# Nanobody substitutions against a carboxymuconolactone decarboxylase family protein

Target, a carboxymuconolactone decarboxylase family protein from Bacilli: MSKRILETEGDNLKIILGEQGFKDMLSIDGIYEDIKEYLLAIPGSIYDRPGLGLKYKEMVAITSLLTQGASEKLLKSHIQGGVNAGLTREEIVECLIQCIPYVGFPRVITAMRASFDVLYE

Starting nanobody, numbered sequentially along the chain: QVQLQESGGGLVQPGGSLRLSCAASGSTSNILFMGWYRQVPGKERELVATIMIFGITKFADSARGRFTISRGNAKNTVYLQMNNLKPEDTAVYYCWSRQMSDDRDDTWGQGTQVTVSS

Backbone model:
């Protein structure tokens, strides 16, 4: 393969997760070392792809997780990642509202509740 | 841009109840939070309760279990139901709103006095 898609230092992933979240991901106890490498390499390299700005990538991540019914804890982490990537509070709120016609109110309300601290602070 | 009008304060005995109301007018379409702060003389304003879009609420620890916050049937009106009031709840209560803009514009009402004494 001419370009190694798995080669990354995880710089954009670190922005999304924050320094502590990034360290926590790489220091998970009891996990196999090759799985730790995947946790860095796969999301890290995808967040580093050119062509879509980091805040738009995080909109996609938030809406995809919301659609799957991800936990409020995981949603909150990525909503904070949206702020870290340059999303405004208004952009976060409107992004979540835009999902209503496609996923219904309950999942959007869950994501909005997960956003409370990020939007308030 | 946004104007807030509080009402419902007053004098009440310990254990009593009061209901505060706040009506917002003006450019209200961007309001993300509405709620109440309170201020005891010589101290900073502190959050009591807030409600955001979709009815999501949060309370200060001192209010949890005794106070409820709700939206009224009239658009842009919120109520604070205060039950089992204690002397330490004595304060000026301010209606507060925050818009979702990047400026994080806060708007405050003029305040309503709540006094809890025997």
């Amino acid at each position: 393969m001419s370009k190694r898609i798995l080669e990354t230092e995880g710089d954009n992933l670190k922005i999304i997760l924050g320094e502590q979240g990034f360290k926590d991901m790489l220091s998970i106890d009891g996990i196999y070392e090759d799985i730790k490498e995947y946790l860095l390499a796969i999301p890290g390299s995808i967040y580093d792809r050119p062509g879509l700005g980091l805040k738009y990538k995080e909109m996609v991540a938030i809406t995809s997780l919301l659609t799957q019914g991800a936990s409020e804890k995981l949603l909150k982490s990525h909503i904070q990642g949206g702020v870290n990537a340059g999303l405004t509070r208004e952009e976060i709120v409107e992004c979540l509202i835009q999902c209503i016609p496609y996923v219904g109110f309950p999942r959007v309300i869950t994501a909005m509740r997960a956003s409370f601290d990020v939007l308030y602070e | 841009q946004v104007q807030l009008q509080e009402s419902g304060g007053g004098l009440v005995q310990p254990g009593g109840s009061l209901r505060l109301s706040c009506a917002a007018s003006g450019s209200t379409s961007n309001i993300l939070f509405m709620g109440w702060y309170r201020q005891v003389p010589g101290k900073e304003r502190e959050l009591v309760a807030t409600i955001m879009i979709f009815g999501i609420t949060k309370f200060a620890d001192s209010a949890r279990g005794r106070f409820t916050i709700s939206r009224g049937n009239a658009k842009n009106t919120v109520y604070l139901q205060m039950n089992n009031l204690k002397p330490e709840d004595t304060a000026v209560y301010y209606c507060w709103s925050r818009q979702m803009s990047d400026d994080r514009d806060d708007t405050w009402g003029q305040g309503t006095q709540v006094t809890v004494s025997s």

Nothing here is measured: every structure and every effect on binding is a model's prediction.

## 1. F33L and I53T

The starting nanobody is the current lead. Its Phe33 (CDR1) rests against target Phe116, Leu119 and Tyr120, and its Ile53 (CDR2) against Met112. Would you keep the F33L/I53T mutant or drop it?

Drop it; predicted binding suffers badly, and the mutant cannot be placed reliably. Both substitutions shrink nonpolar side chains, so either could weaken the hydrophobic contact.

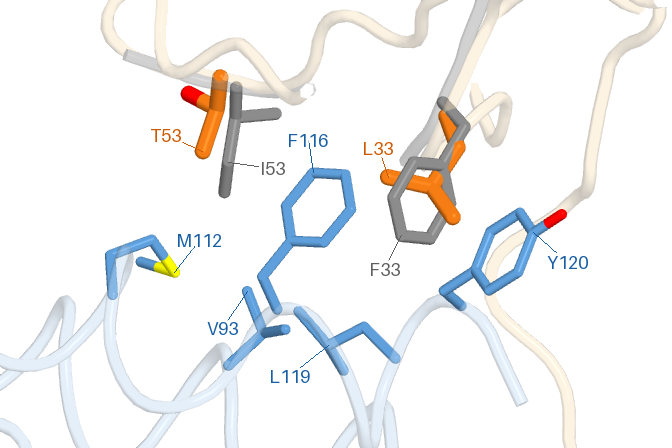
F33L and I53T near target Met112, Phe116, Leu119 and Tyr120, with old side chains gray, new ones orange and target residues blue. Only one of the repeated predictions is pictured each time, with dashes for its possible hydrogen bonds; the description keeps to bonds found in a majority of the models.

## 2. R98V

Binder Arg98 (CDR3) hydrogen-bonds to the backbone of target Tyr120. What is the likely effect of R98V?

A large predicted loss, with no dependable binding pose. Valine is short and its side chain cannot donate a hydrogen bond, which suggests that arginine's reach to the target backbone matters.

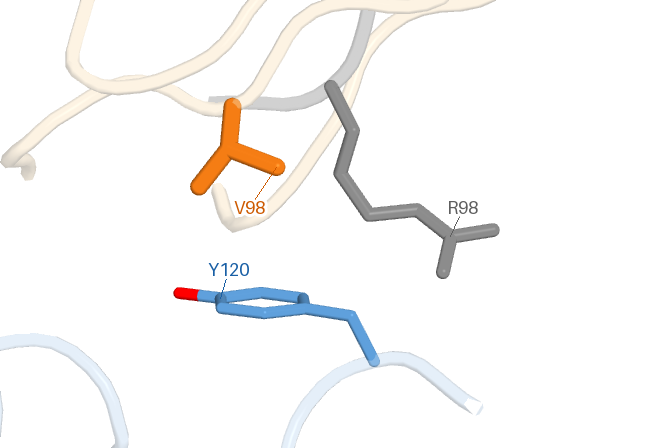
R98V beside target Tyr120.

## 3. F33Y, I56N and W96Y

Binder Phe33 meets target Phe116, Leu119 and Tyr120; Ile56 (CDR2) meets Met112, Arg113 and Phe116; and Trp96 (CDR3) meets Tyr120. Is binding lost with F33Y, I56N and W96Y?

Yes, predicted binding declines steeply, and the pose becomes uncertain. Each substitution brings a polar group to a largely nonpolar contact, a plausible cost that cannot be assigned to any one of them.

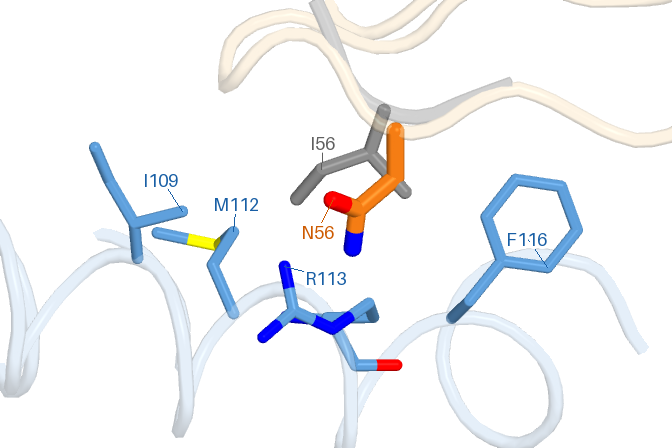
I56N, overlaid on the earlier design's pose, near target Met112, Arg113 and Phe116.

## 4. N30R and G55D

Binder Asn30 (CDR1) only grazes target Glu90, and Gly55 (CDR2) has no lasting contact. Does the N30R/G55D mutant retain less affinity than the current lead?

No, it is predicted to hold more, and it becomes the current lead. Arg30 forms a salt bridge with Glu90 while Asp55 stays free of the target, so charge pairing is the likelier, though untested, explanation. Binder Met52 also reaches target Leu119, and binder Arg104 loses its hydrogen bond to Tyr120.

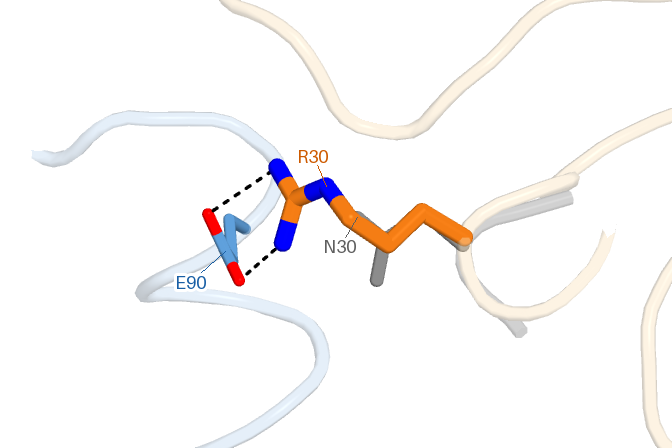
N30R beside target Glu90.

## 5. T50P and T57Q

In the binder's CDR2, Thr50 lies against target Phe116 and Thr57 brushes it. If I introduce T50P and T57Q, does binding go down?

No, it holds roughly steady in the prediction, and the current lead stays. Pro50 keeps the Phe116 contact, while Gln57 makes no persistent one. Proline is close to threonine in size, which may be why it fits.

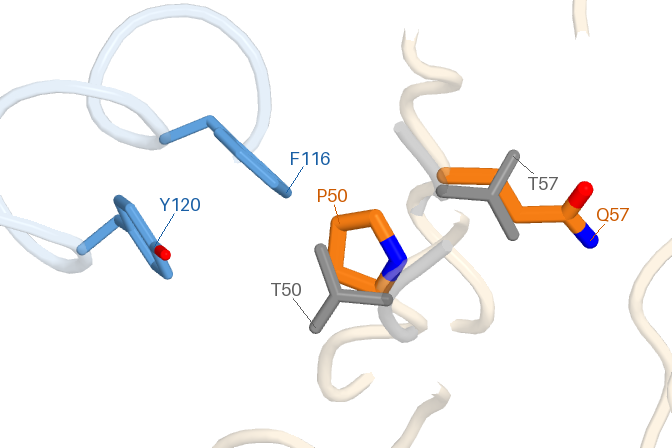
T50P and T57Q near target Phe116 and Tyr120.

## 6. F33Y and T50S

Binder Phe33 and Thr50 both touch target Phe116, and Phe33 also covers Leu119 and Tyr120. Would you keep the F33Y/T50S mutant?

Drop it; computed binding is far weaker, with no trustworthy pose. Adding a hydroxyl at 33 and removing a methyl at 50 could each spoil the nonpolar fit around Phe116.

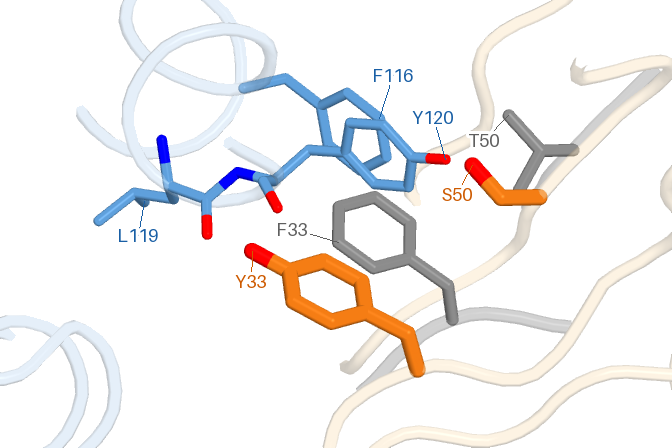
F33Y and T50S near target Phe116, Leu119 and Tyr120.

## 7. D103E

Binder Asp103 (CDR3) makes no lasting contact with the target. What is the likely effect of D103E?

No real change is predicted, so the current lead stands. Glu103 makes no steady contact either, and a slightly longer side chain of the same charge presumably matters little there.

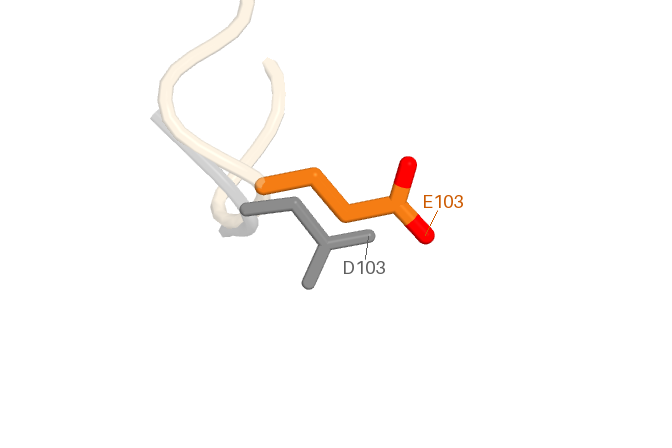
D103E, with no target residue near enough to draw.

## 8. M100G

Binder Met100 (CDR3) lies against target Glu90 and Val93. Is binding lost with M100G?

No, a gain is predicted, and this mutant becomes the current lead. Gly100 hydrogen-bonds backbone to backbone with target Arg89 and Glu90, so removing the side chain probably lets the loop settle closer.

Other binder residues adjust. Leu32 trades target Leu119 for Arg89, Thr50 reaches Tyr120, Arg104 regains its bond to Tyr120, and Met52 leaves Met112 and Leu119.

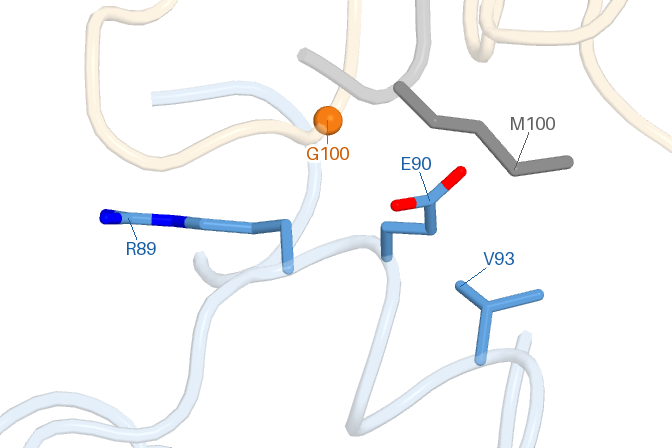
M100G near target Arg89, Glu90 and Val93.

## 9. L32W

Binder Leu32 (CDR1) sits against target Arg89 and Val93. Does the L32W mutant retain less affinity than the current lead?

Yes, it is predicted to retain less and is set aside. Trp32 adds contacts with Glu90 and Leu119, but binder Gly100 loses its bond to Arg89, Thr50 leaves Tyr120 and Ile56 leaves Phe116. The bulky ring seems to gain surface at the expense of the overall fit.

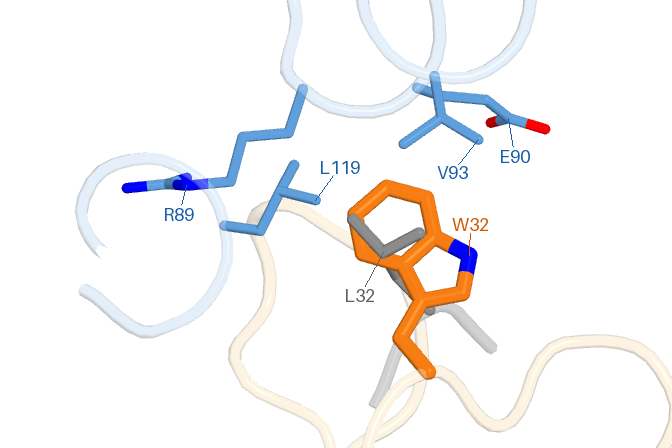
L32W among target Arg89, Glu90, Val93 and Leu119.

## 10. F54V and R98V

Binder Phe54 (CDR2) nestles against target Phe105, Ile109 and Met112, while Arg98 bonds to the Tyr120 backbone. If I introduce F54V and R98V, does binding go down?

Yes, it drops sharply in the model, leaving no credible pose. Valine may underfill the hydrophobic patch, but R98V alone is very damaging in the starting design, so this says little about position 54.

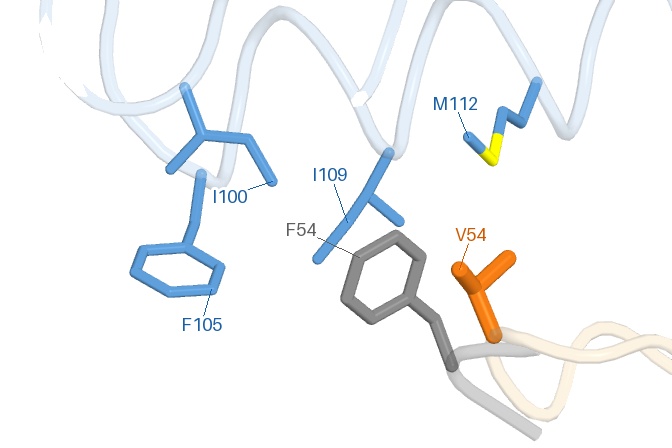
F54V, overlaid on the earlier design's pose, near target Ile100, Phe105, Ile109 and Met112.

## 11. R30N, G100L and D102P

Binder Arg30 pairs with target Glu90, Gly100 bonds to the backbone of Arg89 and Glu90, and Asp102 (CDR3) touches Thr88. Would you keep the R30N/G100L/D102P mutant?

Drop it; predicted binding suffers. Asn30 and Pro102 lose steady contact, and Leu100 replaces the backbone bonds with methionine-like contacts to Glu90 and Val93. Binder Leu32 slips back to target Leu119. The mutant seems to undo the earlier gains, though each substitution's share is unknown.

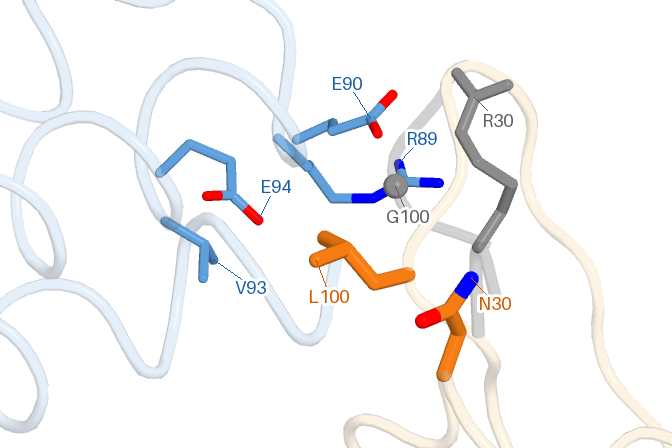
G100L and R30N near target Arg89, Glu90 and Val93.

## 12. I53L, F54L and G100S

Binder Ile53 contacts target Ile97 and Met112; Phe54 contacts Phe105, Ile109 and Met112; and Gly100 bonds to Arg89 and Glu90. What is the likely effect of I53L, F54L and G100S?

A large predicted loss, so the current lead stays. Leu54 keeps the same partners, but Leu53 only skims the target, and Ser100 keeps the bond to Glu90 without the one to Arg89. A looser fit in both loops may be responsible.

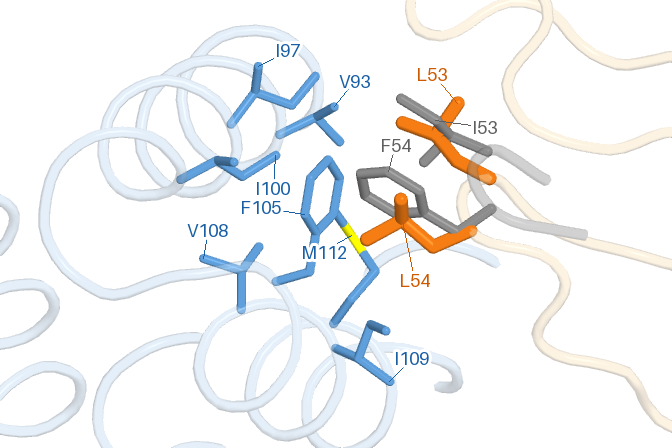
F54L and I53L near target Ile97, Phe105, Ile109 and Met112.

## 13. L32M and T50W

Binder Leu32 rests on target Arg89 and Val93, and Thr50 on Phe116 and Tyr120. Is binding lost with L32M and T50W?

Yes, modelled binding declines severely, and no pose is convincing. Tryptophan may be too large for a site that accepts threonine or proline, although Met32 could contribute.

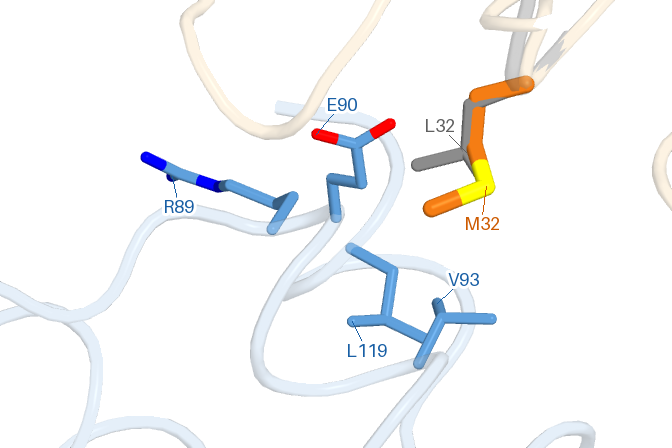
L32M, overlaid on the earlier design's pose, near target Arg89, Glu90, Val93 and Leu119.

## 14. I53Y, F54D and S101D

Binder Ile53 and Phe54 cover the target's hydrophobic patch of Ile97, Phe105, Ile109 and Met112, while Ser101 (CDR3) grazes Thr88 and Glu90. Does the I53Y/F54D/S101D mutant retain less affinity than the current lead?

Yes, far less is predicted, and its placement is unreliable. Asp54 would bring charge into a nonpolar patch, Tyr53 could crowd it, and Asp101 might repel Glu90.

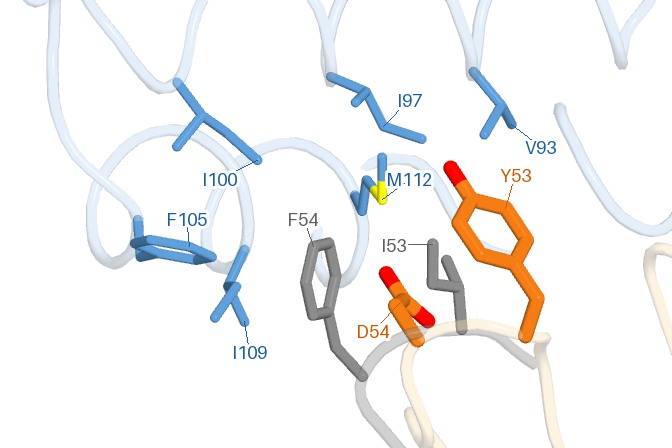
F54D and I53Y, overlaid on the earlier design's pose, near target Ile97, Phe105, Ile109 and Met112.

## 15. F33Y and W96F

Binder Phe33 touches target Phe116, Leu119 and Tyr120, and Trp96 also meets Tyr120. If I introduce F33Y and W96F, does binding go down?

Yes, predicted binding drops a long way. Yet both new rings keep their partners, and Tyr33 adds hydrogen bonds to the backbone of Leu119 and Tyr120. Binder Arg104 stops leaning on target Arg89, but the contacts do not explain so large a loss. Every F33Y mutant so far fares badly, always alongside other substitutions.

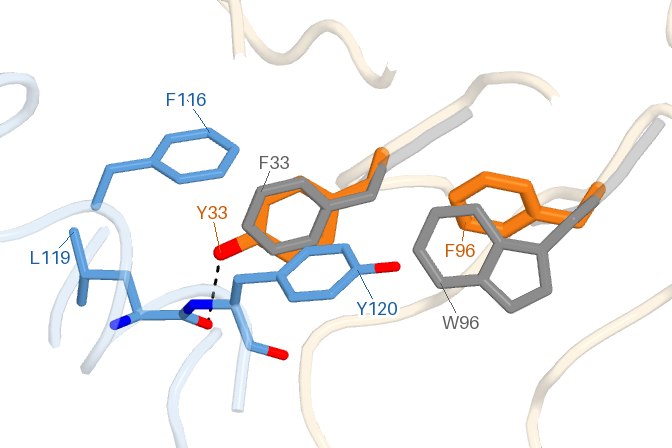
F33Y and W96F near target Phe116, Leu119 and Tyr120.

## 16. F54Y and S101A

Binder Phe54 lies against target Phe105, Ile109 and Met112, and Ser101 skims Thr88 and Glu90. Would you keep the F54Y/S101A mutant?

Drop it; expected binding is much weaker. Tyr54 keeps Ile109 and Met112 but loses Phe105, while Ala101 settles against Arg89 and Glu90 and binder Leu32 leaves Arg89. The hydroxyl may suit the hydrophobic patch poorly, though S101A cannot be ruled out.

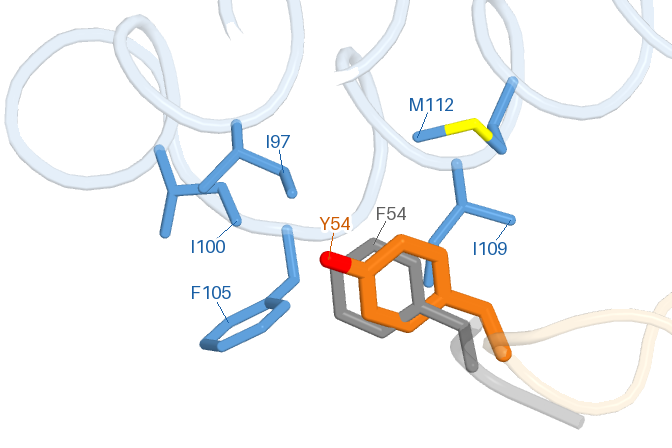
F54Y near target Ile100, Phe105, Ile109 and Met112.

## 17. D102L

Binder Asp102 rests against target Thr88. What is the likely effect of D102L?

Predicted binding hardly shifts, and the current lead remains. Leu102 touches Thr88 too, suggesting that this contact does not depend on charge.

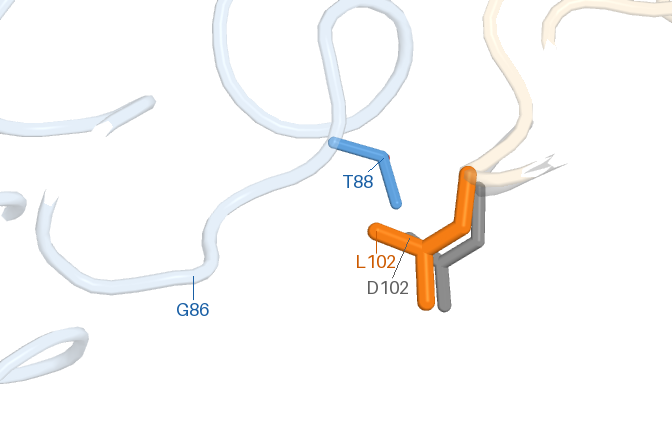
D102L near target Gly86 and Thr88.

## 18. F54R and R104P

Binder Phe54 contacts target Phe105, Ile109 and Met112. Binder Arg104 (CDR3) lies against the like-charged Arg89 and hydrogen-bonds to the backbone of Tyr120 and Glu121. Is binding lost with F54R and R104P?

Yes, computed binding falls greatly, with no reliable pose. Proline would remove a possible repulsion but also arginine's hydrogen bonds, while Arg54 would put charge on nonpolar surface. Either could account for the loss.

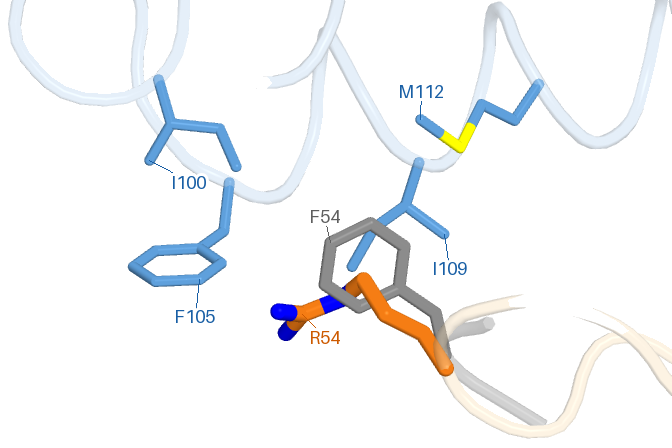
F54R, overlaid on the earlier design's pose, near target Ile100, Phe105, Ile109 and Met112.

## 19. M34I, I56L and D105T

Binder Ile56 touches target Met112, Arg113 and Phe116, while Met34 (CDR1) and Asp105 (CDR3) have no lasting contact. Does the M34I/I56L/D105T mutant retain less affinity than the current lead?

No, it is predicted to hold more, and it becomes the current lead. Leu56 keeps the same partners, Ile34 and Thr105 stay off the target, and the binder's framework Leu47 now reaches target Tyr120. A subtle reseating is possible, but the contacts single out no substitution.

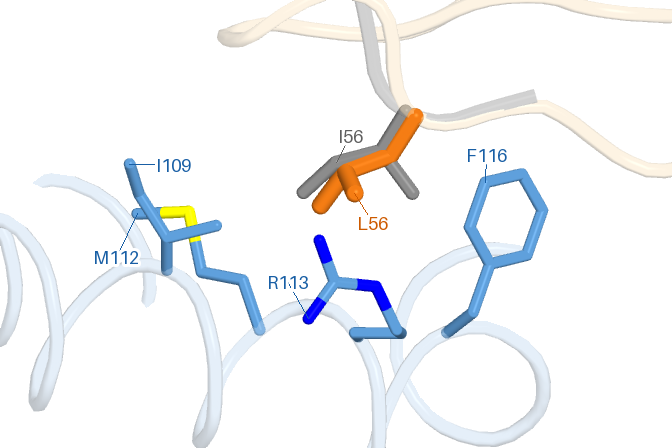
I56L near target Ile109, Met112, Arg113 and Phe116.

## The final design

The best design carries N30R, M34I, G55D, I56L, M100G and D105T. It is predicted to bind far better than the start, with moderate confidence in the modelled interface.

Its sequence: QVQLQESGGGLVQPGGSLRLSCAASGSTSRILFIGWYRQVPGKERELVATIMIFDLTKFADSARGRFTISRGNAKNTVYLQMNNLKPEDTAVYYCWSRQGSDDRTDTWGQGTQVTVSS

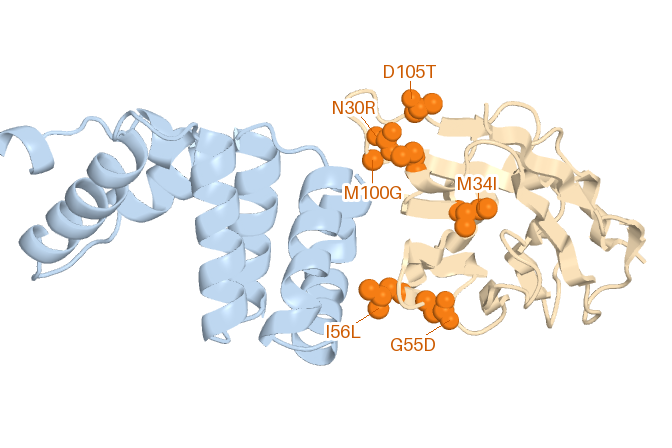
The final complex, with the target pale blue, the binder pale orange and side chains that differ from the start as orange spheres.

## What this target wants

The predictions favor nonpolar coverage of the target's helical face. Binder Ile53 and Phe54 serve the patch around target Ile97, Phe105, Ile109 and Met112. Binder Phe33, Leu47, Met52, Leu56, Trp96 and a compact residue at 50 cover the area around target Phe116 and Tyr120. Every mutant altering 33, 53, 54 or 96 fares much worse, though none isolates those positions.

Around this core, the predictions favor binder Arg98 and Arg104 reaching the backbone of the target's last residues, Arg30 pairing with target Glu90, and Gly100 allowing backbone bonds to Arg89 and Glu90. Binder Tyr37 and Lys58, never varied, bond to target Tyr120 and Asp117 respectively. Single substitutions give the firmest support to Arg98, Gly100 and leucine over tryptophan at 32, and show some tolerance at 102 and 103.

The predictions argue against shortening binder Arg98, adding bulk at 32 or 100 and, more tentatively, placing a large ring at 50 or polar and charged groups at 33, 54 or 56.